The target was SsuB, the ATP-binding protein of an importer of aliphatic sulfonates.

Target sequence: MRPSAPPSDSLVPDGLRVLNARLAFDARVLFDDISLSLPASSWSCLLGKSGCGKSSLLRMMAGLDVSSNAHLTLVDNSDRPFKQRIAWMGQQDLLLPWRRVIDNVQLGAVMRGEPQDVDRAMALLERVGLGRAARRYPQTLSGGERARVALARTLFEQATLVLMDEPFAALDAITRLDIHAQACELLSDRIVLMVTHDPLEALRLGDQLLVMRGSPARVERVLPPEGNPPRNPATPAMSHHHGELLNALTEQTS

Starting minibinder, 63 residues: MDAEIRRLRKRFMRKLTPEQRRRFRELMAEAGEDSGEPSEEFQRFMREMIEAVYIMLVSDERR

Computed backbone of the complex, before any changes:
Amino acid sequence: MRPSAPPSDSLVPDGLRVLNARLAFDARVLFDDISLSLPASSWSCLLGKSGCGKSSLLRMMAGLDVSSNAHLTLVDNSDRPFKQRIAWMGQQDLLLPWRRVIDNVQLGAVMRGEPQDVDRAMALLERVGLGRAARRYPQTLSGGERARVALARTLFEQATLVLMDEPFAALDAITRLDIHAQACELLSDRIVLMVTHDPLEALRLGDQLLVMRGSPARVERVLPPEGNPPRNPATPAMSHHHGELLNALTEQTS
Amino acid sequence: MDAEIRRLRKRFMRKLTPEQRRRFRELMAEAGEDSGEPSEEFQRFMREMIEAVYIMLVSDERR
């Protein structure tokens, strides 16, 4: 019975919120009061121009020290501090070339001093279609295979919140569609926040769409297309939403 | 760039326990070294790896 009762160190069952996020570098204020909600079991996509602070906001949520003038508060819907595990997927897959695939999946356990769980790591590799690659090294893998190993490593963390910073940007379009379908299925019960600069990716995956723009930056919600992710990119509705998002991203506000 | 990685590594290491620092060093020592100057690609890899490992460690403190 997954999150059916409130145990002492339970997951956040109903979502979480970012409160009053602020970031400045010396004299430049990137944003000074961003608050947003991330619903339970949802995939939120954050879009914005390069340099607007998307990746910095994500790193701040992850607990990284981005700037001396940076802060935010991360809470559940009862305003209690968010204390659950966070998983991270960056733009690089960060697979260790000197370690086998199966060992890369278990990196978090190694770093935390936890026992390895080879059976669970293998099950995750099988779910991403790489059970037969477990003993191989990352340099023998295609880009798509490396991305699927990184996804398995992320799943191994059993995190409540998954933060992604352009996680599929290096993949070709067909491989990306395959990864989207896998990620949607495998992360369906998590809170996901993905930064992307690709409006079609956001429209395909996002249960919630967020656009970050302006100086200082603000975040606005945009209605997603109808239908459950992953959405078919070839419909007229998707083309219309794509045009609207592209316009919103190319507009300037002084 | 080299100074930025050095500064980031100091901040990261300061927040780790001695056991966590040892595990990270042992893992990175397996990298096999090049003969001298780290490439720009390797420096970017290390910067991002430090951040990713830190997140794995920090987010678990309250579990």

The site combined the target's helical residues Leu107 and Met111, strand residues Ile86 and Trp88, and loops carrying Leu64, Leu94, Leu96 and Trp98, with several charged side chains nearby. All structures and outcomes were computed rather than measured, each effect coming from a comparison of predicted interfaces. Every mutant was made from the best design so far and judged against it.

I55V/D60N left predicted binding about the same. In the binder's third helix, the smaller Val55 lost target Ala62 but kept Leu64 and Trp88 and reached Ile86. In the following loop, Asn60 replaced a salt bridge to target Arg85 with a hydrogen bond. These conservative exchanges were not kept.

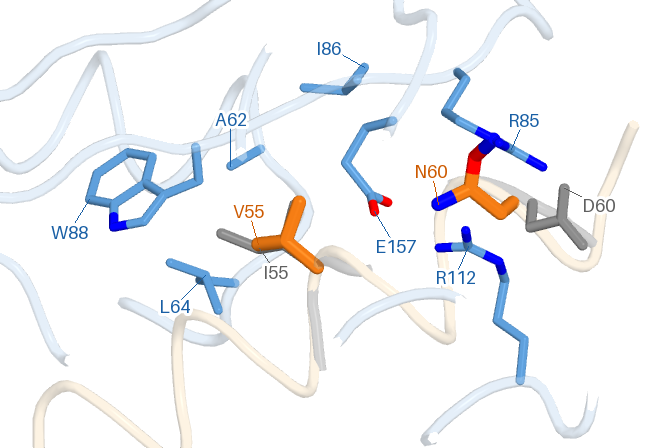
I55V/D60N near target Leu64, Arg85 and Trp88, with old side chains gray, new ones orange and target residues blue. These views use one predicted model apiece and draw its polar contacts as dashes; the discussion ignores those that don't recur across predictions.

L57R made predicted binding far weaker and was discarded. Leu57, in the third helix, had rested against target Met111 and Arg112, and the mutant could not be placed reliably. A positive charge would plausibly be unwelcome beside a methionine and another arginine.

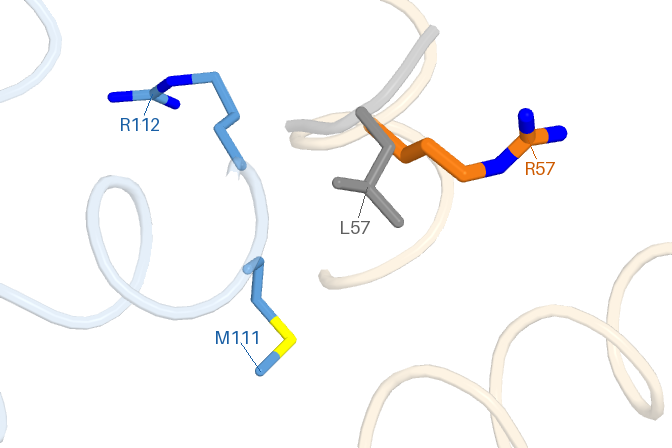
L57R beside target Met111 and Arg112.

With M56H, predicted binding was also much weaker. The binder's Met56 had lain against Leu107 and Gly108 of a target helix. No trustworthy arrangement emerged for the mutant, so it can only be inferred that a rigid, polar ring suited this surface less than a flexible, nonpolar chain.

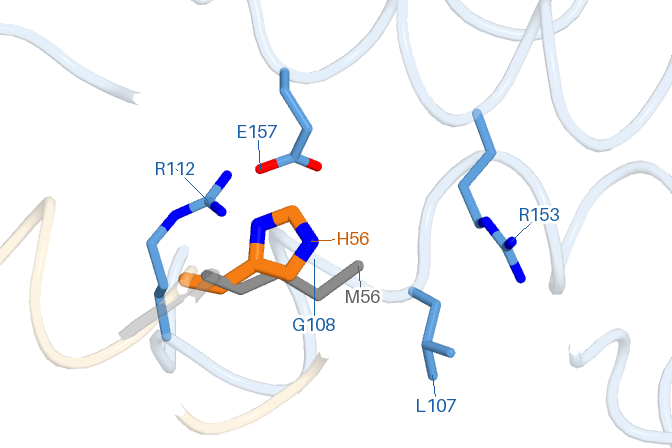
M56H with target Leu107, Gly108 and Arg153.

M49Y weakened predicted binding greatly. Met49, in the third helix, had contacted target Leu94 and Leu96, and the position of the mutant binder was again uncertain. Tyrosine may have been too bulky or too polar for these leucines, and methionine stayed.

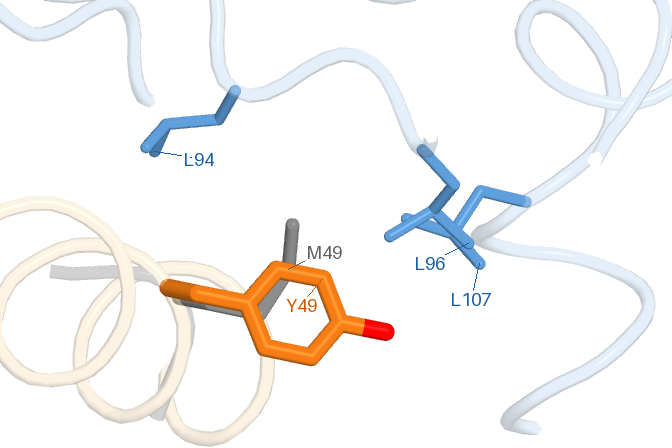
M49Y with target Leu94, Leu96 and Leu107.

R23Q/L27W, in the second helix, gave weaker predicted binding and was dropped. Arg23 had hydrogen-bonded to the backbone of target Met111, whereas Gln23 simply lay against Val110. Trp27 met target Trp98 but gave up the leucine's contacts with Leu96 and Arg99. Either mutation could have been responsible.

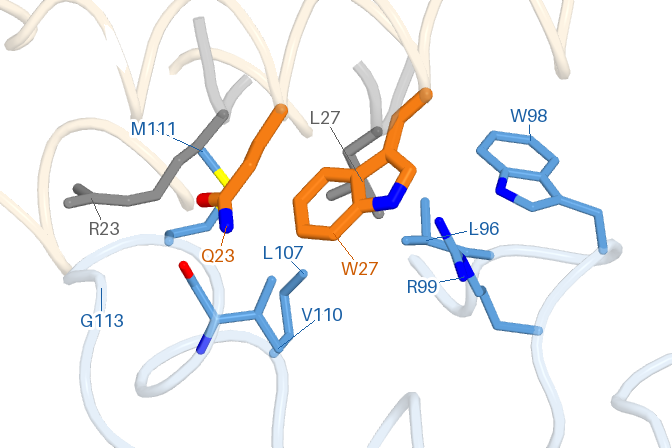
R23Q/L27W among target Leu96, Trp98, Arg99, Val110 and Met111.

A31G/E51R made little difference to predicted binding and was not retained. Gly31, in the second helix, only grazed target Trp98, where alanine had packed. In the third helix, Arg51 kept its contact with target Leu64 but replaced a salt bridge to Arg59 with a like charge. Both changes looked unfavorable, so the contacts did not readily explain the result, although new packing on target Leu95 and Leu96 may have compensated.

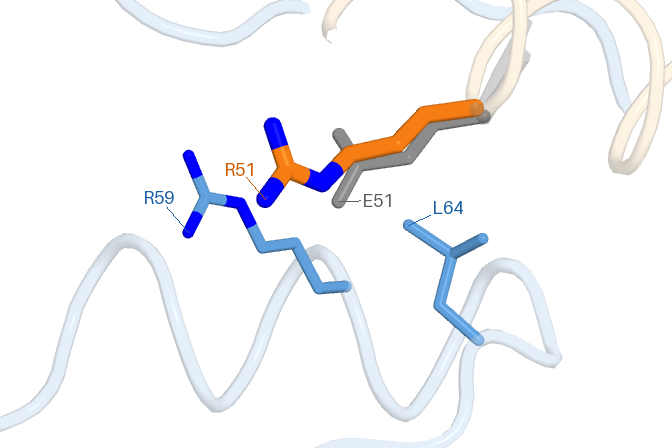
E51R beside target Arg59 and Leu64.

After M28W, predicted binding was essentially unchanged. This second-helix position touched target Trp98 with either side chain. The larger ring found no additional partner, and Met28 remained.

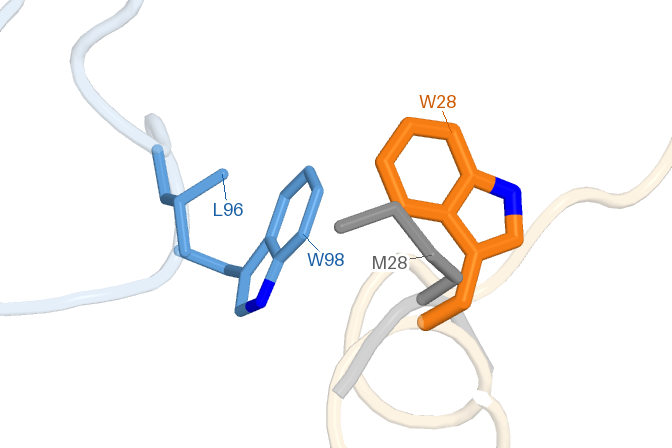
M28W near target Leu96 and Trp98.

F45L led to far weaker predicted binding and was rejected. Phe45, in the third helix, had spanned target Leu94 and Leu96, but leucine reached only Leu94. Hydrogen bonds from other binder residues to target Gln92 and Trp98 also disappeared. Hydrophobicity alone seemed insufficient here, with the broad ring perhaps seating the binder along this target loop.

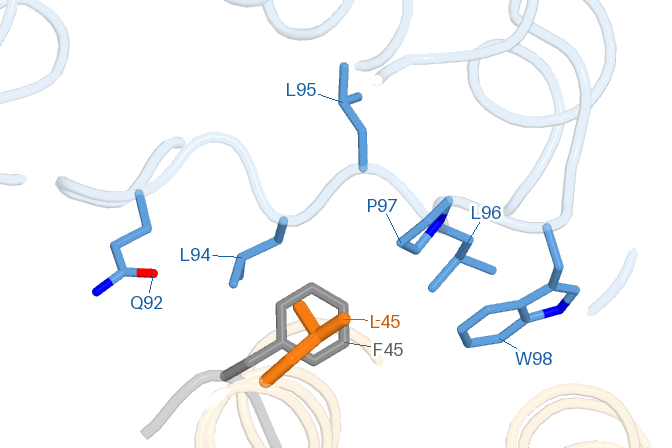
F45L with target Gln92, Leu94, Leu96 and Trp98.

For F45K/E48K, predicted binding was much weaker, and the starting design again stood. Lys45 scarcely reached target Gln92 and Leu94, while Lys48, a helical turn away, kept Leu94 but lost the glutamate's hydrogen bond to Gln92. Given F45L, removing the phenylalanine may have been enough, so the cost of E48K remained unknown.

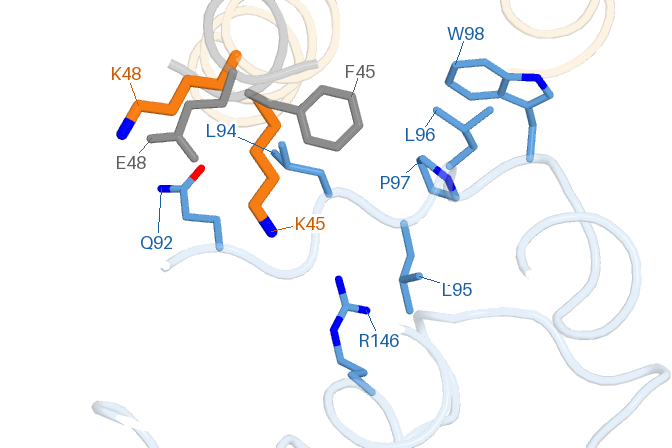
F45K/E48K near target Gln92, Leu94 and Leu96.

A31I strengthened predicted binding and became the best design so far. Like alanine, Ile31 sat against target Trp98, but its branched chain probably offered the indole more nonpolar surface. The surroundings shifted too: the backbone of binder Arg44 gained a hydrogen bond to target Gln92, and binder Leu27 moved from target Leu96 to Met111, which binder Phe24 no longer touched.

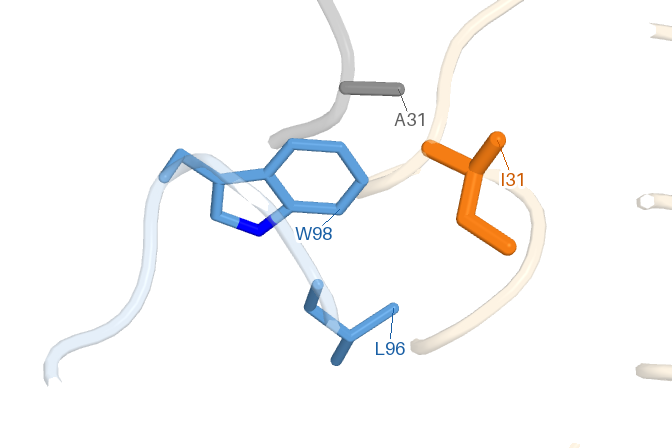
A31I beside target Leu96 and Trp98.

On that background, K15Y/R62E made predicted binding far weaker and was set aside. Lys15, in the first helix, had formed a salt bridge with target Asp65, and Arg62, in the tail, had lain against target Lys83 and Ile86. Neither replacement kept a stable contact. The lost charge pair was a plausible cause, though the mutations were not separated.

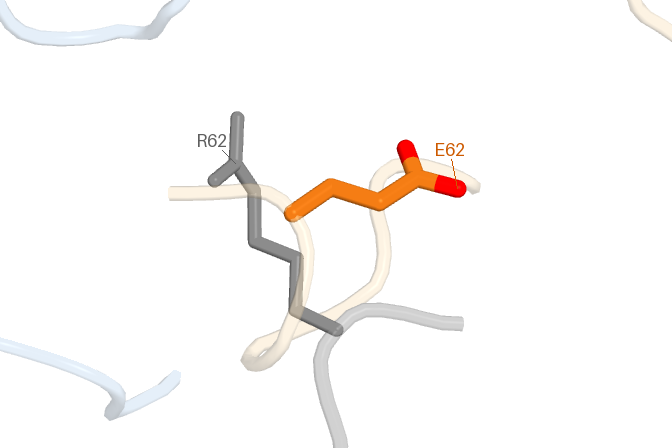
R62E, with the old binder laid onto the new pose and no target residue close enough to draw.

F12R/M56Y resulted in weaker predicted binding and was not kept. Arg12, in the first helix, preserved the phenylalanine's contacts with target Leu64 and Asp65 and added a hydrogen bond to the Asp65 backbone. Tyr56 retained target Leu107 and Gly108, reached Glu157 and hydrogen-bonded to Arg153. These gains did not explain the decline, although burying polar groups may have cost more than the new bonds returned.

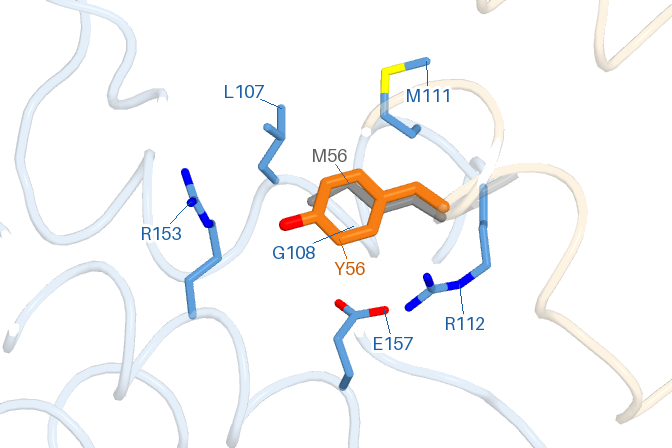
M56Y among target Leu107, Gly108, Arg153 and Glu157.

With D34H/D60G, predicted binding was stronger, and both mutations were carried forward alongside A31I. Asp34, in the second helix, had lacked a lasting partner, whereas His34 settled against target Trp98. Gly60 gave up the salt bridge to target Arg85 but also removed a negative charge near target Glu114. The gain could have come from ring packing, relief of repulsion, or both.

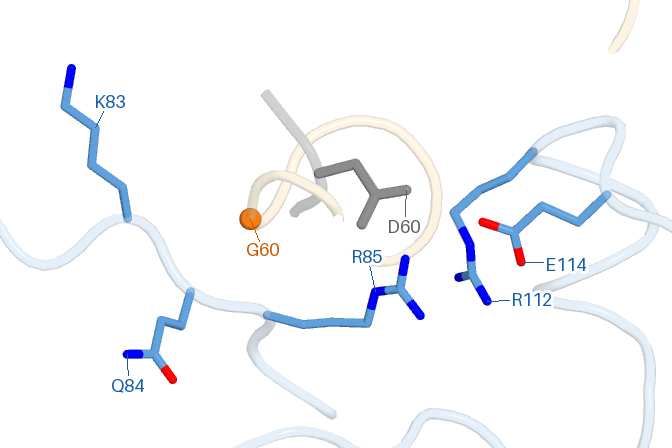
D60G near target Arg85, Arg112 and Glu114.

Y54F/R62P had no appreciable effect on predicted binding and was not adopted. Phe54, in the third helix, met target Leu64 as tyrosine had, suggesting that the hydroxyl was dispensable. Binder Arg62 had by then no steady partner. Pro62 touched target Arg85, and the neighboring binder backbone formed hydrogen bonds to that residue, without net benefit.

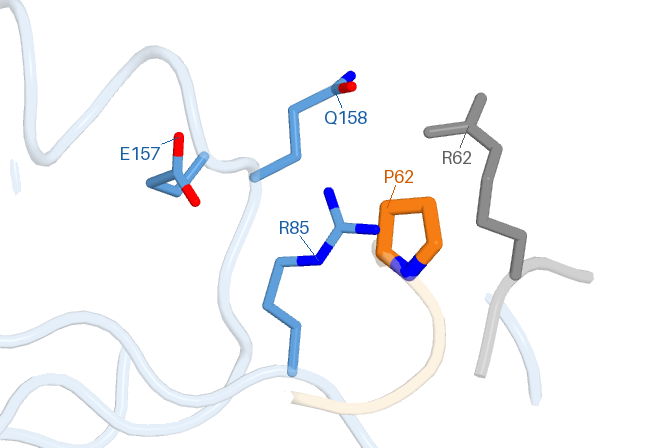
R62P near target Arg85, Glu157 and Gln158, with the old binder laid onto the new pose.

K15A/E30M weakened predicted binding and was discarded. Ala15 lost the salt bridge to target Asp65. Met30, in the second helix, still lay against target Trp98 but lacked the glutamate's hydrogen bond to it and its salt bridge to Arg99. Both mutants that removed Lys15 had thus fared worse, although each carried another mutation.

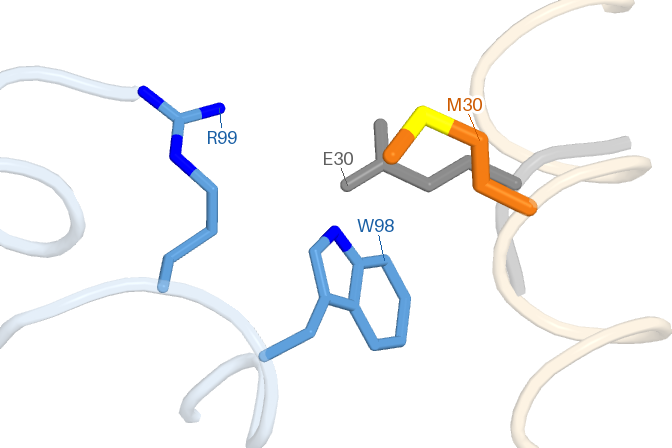
E30M beside target Trp98 and Arg99.

H34M gave weaker predicted binding, so histidine stayed. Both side chains touched target Trp98, and the contacts alone did not distinguish them. An imidazole ring may pair with the indole more favorably than a flexible thioether does.

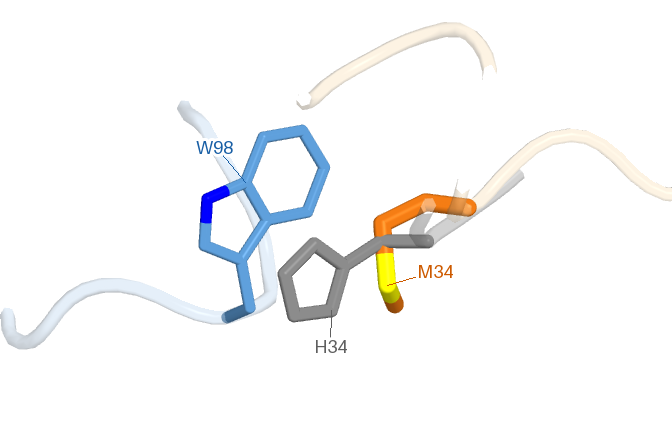
H34M next to target Trp98.

E48D/A52L, in the third helix, left predicted binding much as it was and was not retained. The shorter Asp48 kept a hydrogen bond to target Gln92 but lost the one to its backbone. Leu52 packed against target Trp88 and Leu94, which alanine had hardly reached. A loss and a gain may have cancelled.

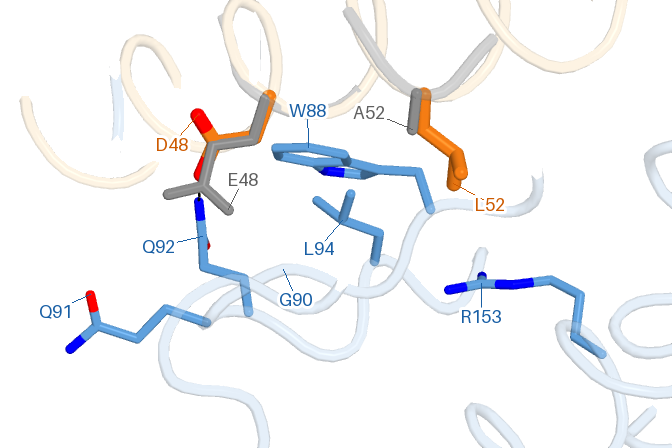
E48D/A52L with target Trp88, Gln92 and Leu94.

The best design overall was A31I/D34H/D60G, with a confidently modelled interface and far stronger predicted binding than the starting design.

Final sequence: MDAEIRRLRKRFMRKLTPEQRRRFRELMAEIGEHSGEPSEEFQRFMREMIEAVYIMLVSGERR

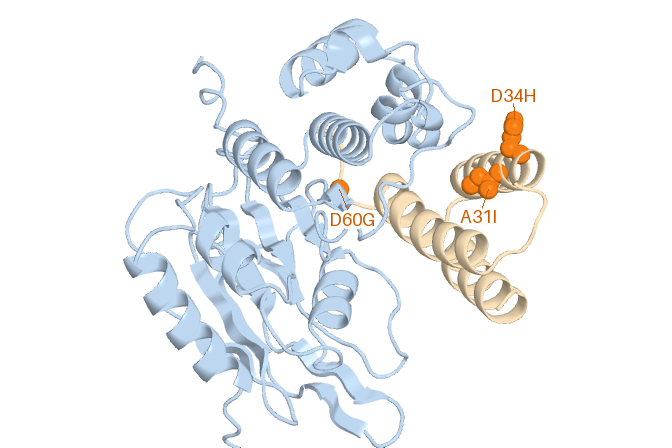
The whole final complex, with the target pale blue, the binder pale orange and the side chains that differ from the start as orange spheres.

The predictions favored a binder whose third helix presented nonpolar side chains to the target: an aromatic Phe45 and a flexible Met49 at target Leu94 and Leu96, Met56 at Leu107 and Gly108, and Leu57 at Met111. They also favored surrounding target Trp98 from the second helix, with a branched hydrophobe at position 31 and a histidine ring at 34. Paired mutations gave less direct support for keeping binder Lys15 opposite target Asp65, Glu30 opposite Arg99, and Arg23 and Leu27 near Met111. Binder positions 28, 51, 52, 54, 55 and 60 appeared more tolerant of the substitutions tried. The changes to avoid were a smaller or charged side chain at 45, a polar ring at 49 or 56, and a positive charge at 57.